The target was a bacterial thiaminase-2/PQQC domain-containing protein.

Target sequence: MDFKQVLDNKIADHNLLNHPFYQAWSAGELPIKALRAYAREYGAFISTIPKGWDTLDDAETAAEETEHIDMWADFADGLDTTVSEAQIPQVKALLETADELFSEPATALGALYAFEAQQPATAQSKLAGLKAFYQLPETVEPYFETHSHNEHEAEKLLERIGALPSESHTTVVQACEQMSTALWDALTGIHDAECA

Starting minibinder sequence: QSSSSLESRMKEVAEKFKRLMRLYKKNGGGNDDWILRKFKKMIKALERAKDLDDADALKRLEGMLELLDVLEEFLDDELKQHEKRKKRRR

All structures and binding outcomes described here were predicted from modelled interfaces, and none was measured.

## Design 1: E66D and L67V

The substitutions E66D and L67V, in binder helix 3, were flagged as a possible affinity loss. E66 had formed a salt bridge with target K131, and L67 had rested against target S26, A128 and F133. The variant could not be placed confidently on the target, so its contacts offered no explanation. The starting design remained the current lead.

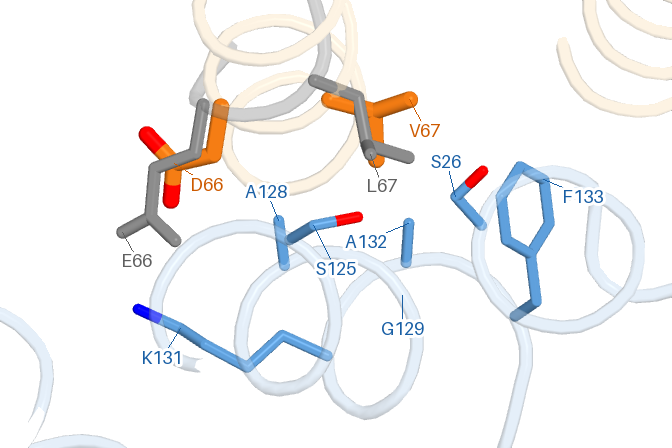
E66D and L67V near target S26, A128, K131 and F133, with old side chains in gray, new ones in orange and target residues in blue. The close-ups each come from a single predicted structure, whose polar contacts are dashed; the text goes by what most predictions agree on, which may be fewer bonds.

## Design 2: V70I

Variant V70I was predicted to be a greatly improved binder. In helix 3, valine had touched target Q124, whereas isoleucine reached target S125. Binder R37 also gained contact with target E29, while binder K38 lost a hydrogen bond to the backbone of target Q23. The extra carbon probably filled the space against the target helix more fully. This design became the current lead.

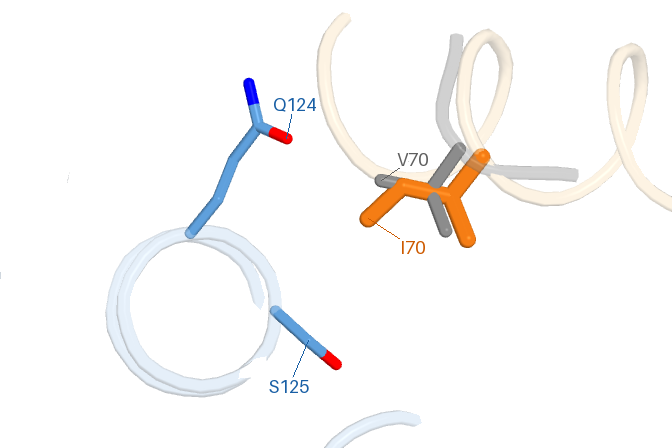
V70I beside target Q124 and S125.

## Design 3: K38V and K41Q

With K38V and K41Q in helix 2, predicted binding came out stronger than for the current lead. K38 had hydrogen-bonded to target Q23 and S26 and touched A27, and valine kept only the A27 contact. Q41 lay against target A27 and F133, where lysine had met E29 and F133. Uncharged side chains may have suited this partly nonpolar patch better, although neither substitution was tested alone. Both were carried forward.

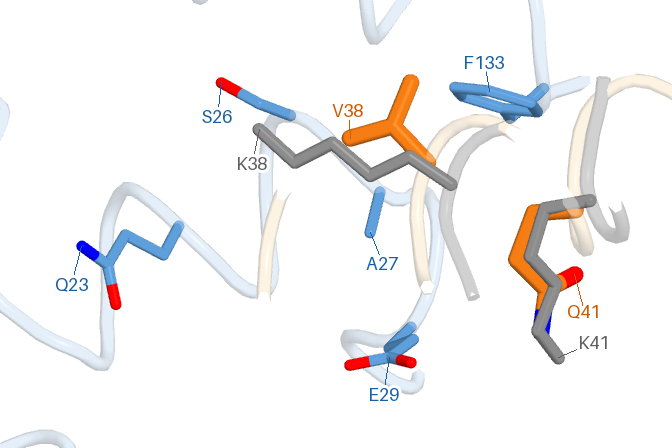
K38V and K41Q with target Q23, S26, A27, E29 and F133.

## Design 4: W34Y and R37Y

The helix 2 pair W34Y and R37Y registered as a possible loss of affinity. Y34 touched target Q23, as tryptophan had. Y37 lay against target A27 and E29, but replaced the arginine's salt bridge to E29 with a hydrogen bond. Binder Q41 also gained a hydrogen bond to E29. The lost charge pairing, the smaller ring at position 34, or both could have been responsible, and the pair was discarded.

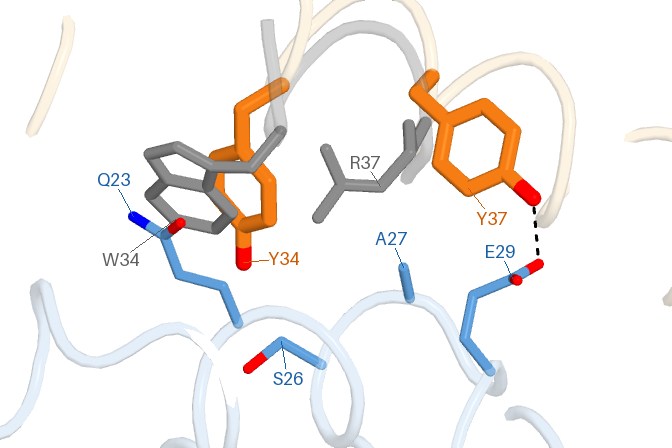
W34Y and R37Y near target Q23, S26, A27 and E29.

## Design 5: R37H

Variant R37H behaved in the model as a compromised binder. Histidine still touched target E29 and hydrogen-bonded to it, but the salt bridge was gone. Since histidine is mostly uncharged at neutral pH, this single substitution suggested that E29 was better served by a positive partner. R37 was retained.

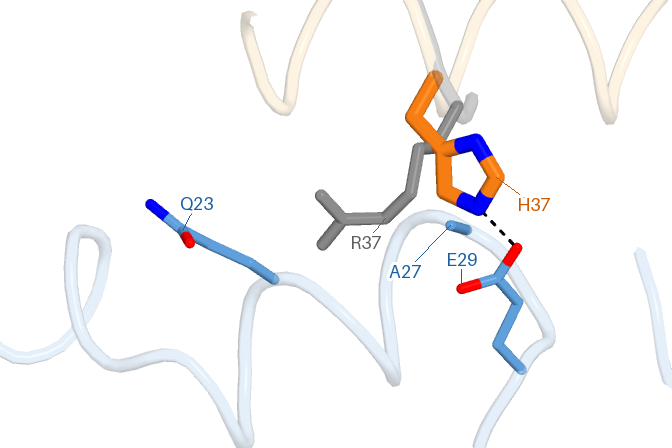
R37H with target Q23, A27 and E29.

## Design 6: M64V and L67A

With M64V and L67A in helix 3, computed binding was stronger than for the current lead. Position 64 stayed peripheral, grazing target A132 as methionine and K131 and A132 as valine. L67 had contacted target S26 and F133, whereas alanine sat against A128 and A132.

The binder shifted, and its W34 gained contacts with target L17, S26 and S125. In exchange, binder K59 lost its salt bridge to target E141, I70 left target S125, and R37 no longer lay closely against target E29, though their salt bridge persisted. Smaller side chains plausibly let the helices settle into a better fit, but the gain could not be assigned to either substitution. This design became the current lead.

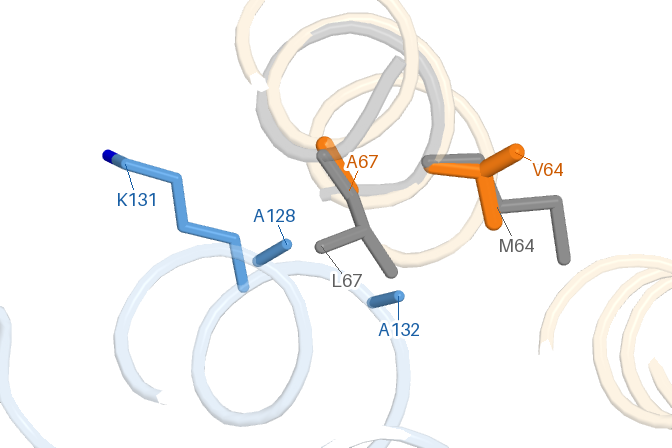
M64V and L67A near target A128, K131 and A132, with the old binder laid onto the new pose.

## Design 7: W34H and R37H

W34H with R37H was flagged for a possible large drop in affinity. Tryptophan had spanned target L17, Q23, S26 and S125, while H34 reached only L17 and A121. H37 touched target Q23, giving up the A27 contact and the E29 salt bridge. The pose moved, binder R48 paired with E29 instead, and binder V38 lost target S26, A27 and F133. Removing both the broad ring and the charge appeared to unseat helix 2, and neither change was kept.

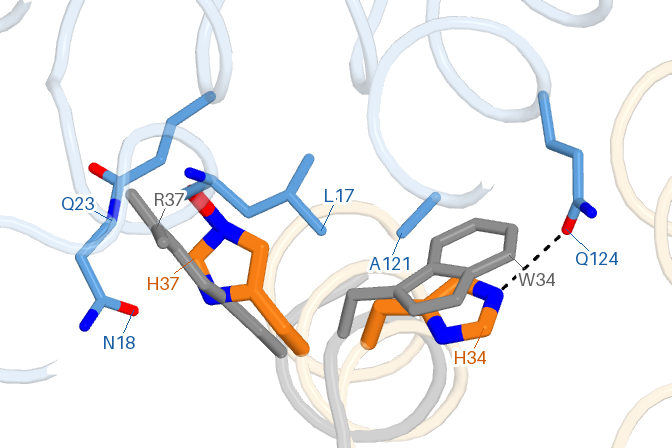
W34H and R37H near target L17, Q23 and A121, with the old binder laid onto the new pose.

## Design 8: A67D and R88Y

The variant carrying A67D and R88Y, both in helix 3, was modelled as a severely compromised binder. A67 had fitted against target A128 and A132, and R88 had formed a salt bridge with target D2. No reliable pose emerged for the variant. Burying a carboxylate against alanines would be costly, making A67D a plausible cause, although the two effects were not separated. The current lead stood.

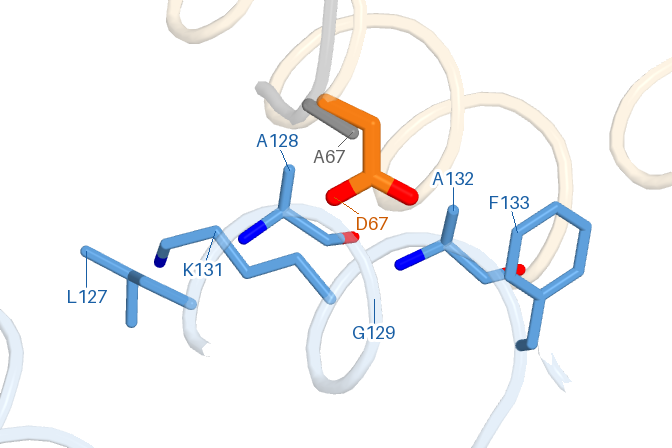
A67D near target A128 and A132, with the variant laid onto the earlier design's pose.

## Design 9: E66D

With E66D alone, predicted binding was about equal to that of the current lead. Aspartate preserved the contact and salt bridge with target K131 and no longer lay close to the like charge of target E141. Either acid therefore seemed adequate. This cast suspicion on L67V in design 1, although the surrounding sequence had since changed. E66 was retained.

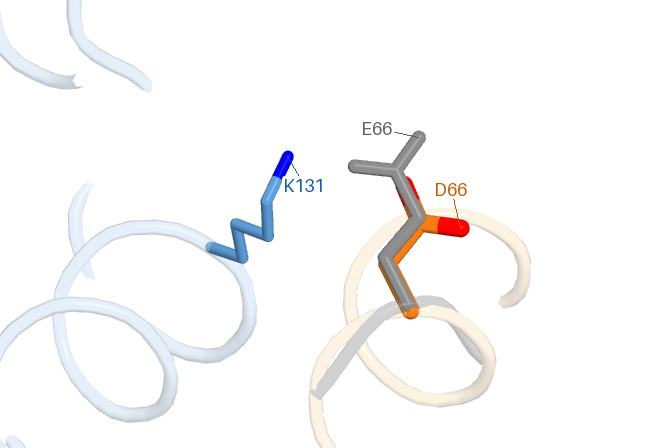
E66D beside target K131.

## Design 10: A67S

A67S was marked as a possible affinity loss. Serine kept the contacts with target A128 and A132 and added a hydrogen bond to the A128 backbone. That bond may not have repaid the cost of removing a hydroxyl from water in such a snug, nonpolar site, a reading consistent with the aspartate result. Alanine stayed.

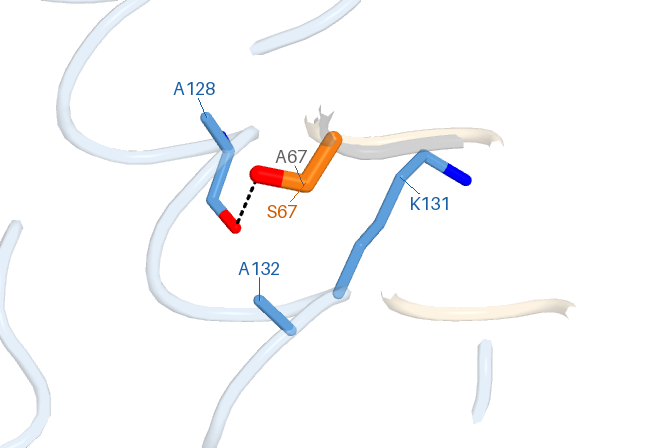
A67S with target A128, K131 and A132.

## Design 11: R37H and E73G

The variant combining R37H and E73G was predicted to be a much poorer binder. H37 again traded the salt bridge with target E29 for a hydrogen bond, and G73, in helix 3, lost the glutamate's hydrogen bond to target H149. Binder W34 also parted from target L17 and S125, and binder Q41 lost its hydrogen bond to E29. The decline exceeded that for R37H alone in an earlier background, perhaps because glycine destabilizes helices. Both substitutions were dropped.

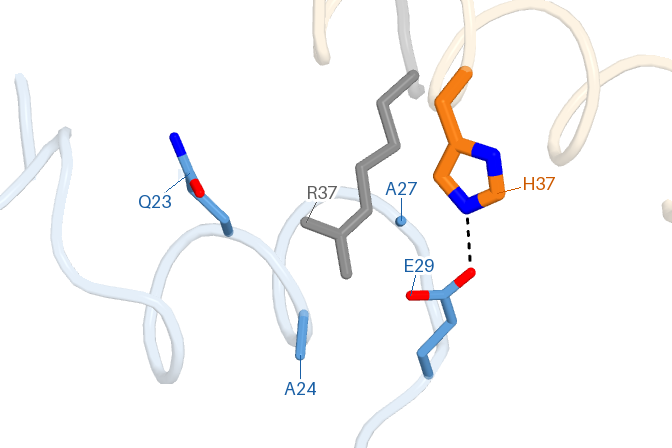
R37H near target Q23, A24, A27 and E29.

## Design 12: R90Q

With R90Q, modelled binding roughly matched the current lead. Neither arginine nor glutamine at the binder's C-terminus held a steady contact with the target, which probably explained the indifference. The substitution was not adopted.

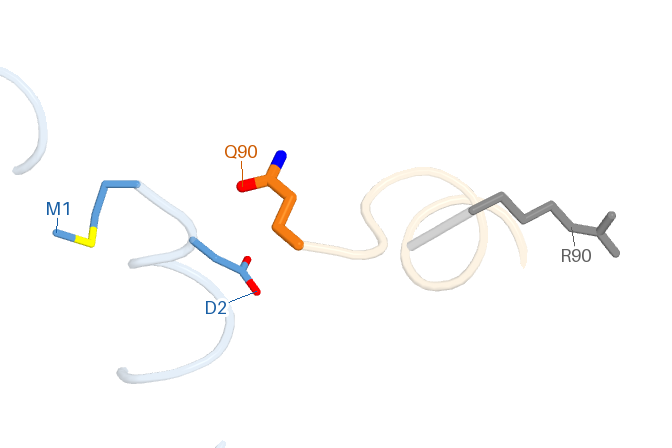
R90Q near target M1 and D2, with the old binder laid onto the new pose.

## Design 13: R48Q

R48Q was flagged as probably neutral for affinity. This helix 2 position made no lasting target contact before or after the change. Its salt bridge in design 7 thus seemed peculiar to that shifted pose, and the current lead was unchanged.

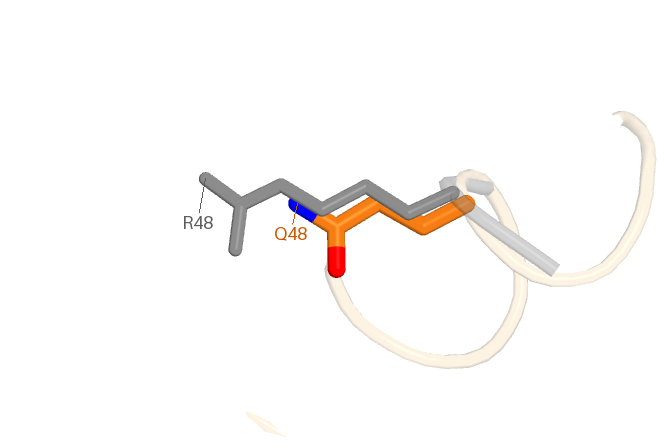
R48Q, with no target residue close enough to be drawn.

## Design 14: R88M

Variant R88M behaved, by prediction, as a binder equivalent to the current lead. Methionine abandoned the salt bridge to target D2 and made no steady contact in its place. This ion pair near the end of helix 3 evidently contributed little, which further implicated A67D in design 8. R88 was left in place.

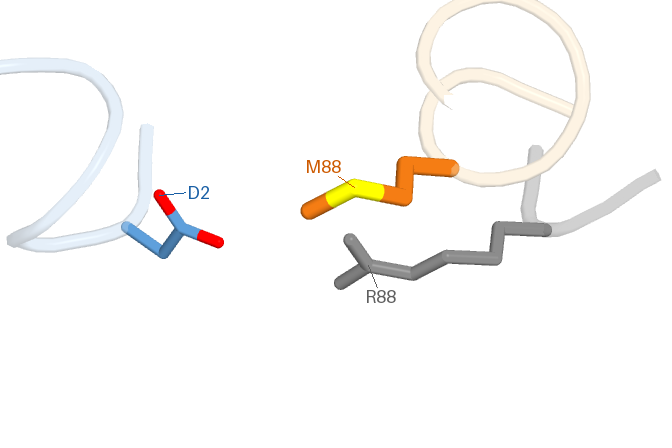
R88M beside target D2.

## Design 15: M42Y and L68I

With M42Y and L68I, computed binding came out far weaker than for the current lead. M42, in helix 2, had rested on target F133, whereas tyrosine met A27 instead. Position 68, in helix 3, had no stable target contact in either form. The binder shifted, separating its W34 from target S26 and S125 and its R37 from target A27. The rigid ring may have fitted poorly where methionine could flex, though L68I could also have disturbed the binder's own packing. Neither was kept.

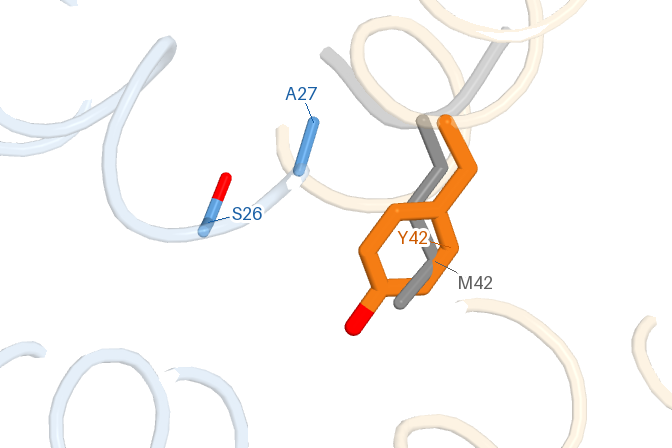
M42Y near target S26 and A27, with the old binder laid onto the new pose.

## Design 16: E73R

E73R was predicted to leave affinity essentially unchanged. Arginine lost the hydrogen bond to target H149 and found no steady partner. The bond therefore appeared dispensable, so any harm from glycine in design 11 more likely involved the helix itself. The current lead kept E73.

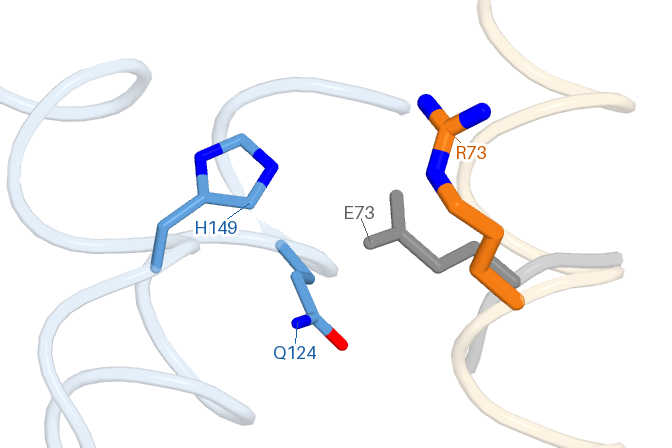
E73R near target Q124 and H149.

## Design 17: Q41A and E66W

The variant with Q41A and E66W was modelled as a badly compromised binder. A41 still touched target A27 and F133 but lost the contact and hydrogen bond with E29. W66 lay against target K131 without a salt bridge. The pose shifted, breaking contacts between binder R37 and target A27, binder V38 and target F133, and binder A67 and target A132. Losing polar anchors on both helices, or adding tryptophan's bulk, could have caused this. The pair was rejected.

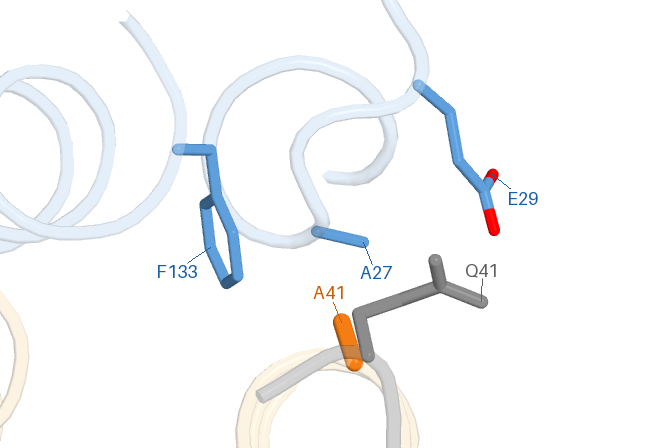
Q41A with target A27, E29 and F133.

## What the target favored

The best design overall was design 6, which carried K38V, K41Q, M64V, L67A and V70I. It had a confidently modelled interface and was predicted to bind far better than the starting design.

Final sequence: QSSSSLESRMKEVAEKFKRLMRLYKKNGGGNDDWILRVFKQMIKALERAKDLDDADALKRLEGVLEALDILEEFLDDELKQHEKRKKRRR

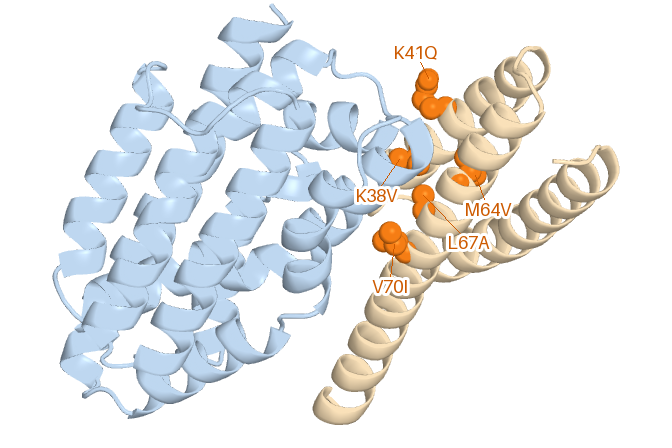
The final complex, with the target in pale blue, the binder in pale orange and side chains that differ from the start as orange spheres.

On binder helix 2, the predictions favored a broad aromatic at position 34, spanning target L17, Q23, S26 and S125, and a positive charge at 37 to pair with target E29. Uncharged V38 and Q41 covered target A27 and F133, with Q41 also hydrogen-bonding to E29, while M42 and A45 added nonpolar contact with F133. Apart from position 37, these preferences rested on paired substitutions or on contacts alone.

On binder helix 3, the predictions favored isoleucine over valine at position 70, which in the final pose met target Q124, L127, A128 and K131. They also favored a small nonpolar residue at 67 against target A128 and A132, and accepted either acid at 66 opposite target K131. Binder L71 and F74 extended the nonpolar surface to target A128, L17 and A121, but were never varied. Positions 48, 73, 88 and 90 each tolerated a substitution without gain.

The predictions argued most directly against removing the charge at binder position 37 or placing a polar group at 67. Smaller rings at 34, alanine at 41, tyrosine at 42, tryptophan at 66, valine at 67 and glycine at 73 also warranted caution, although each was seen only alongside another substitution.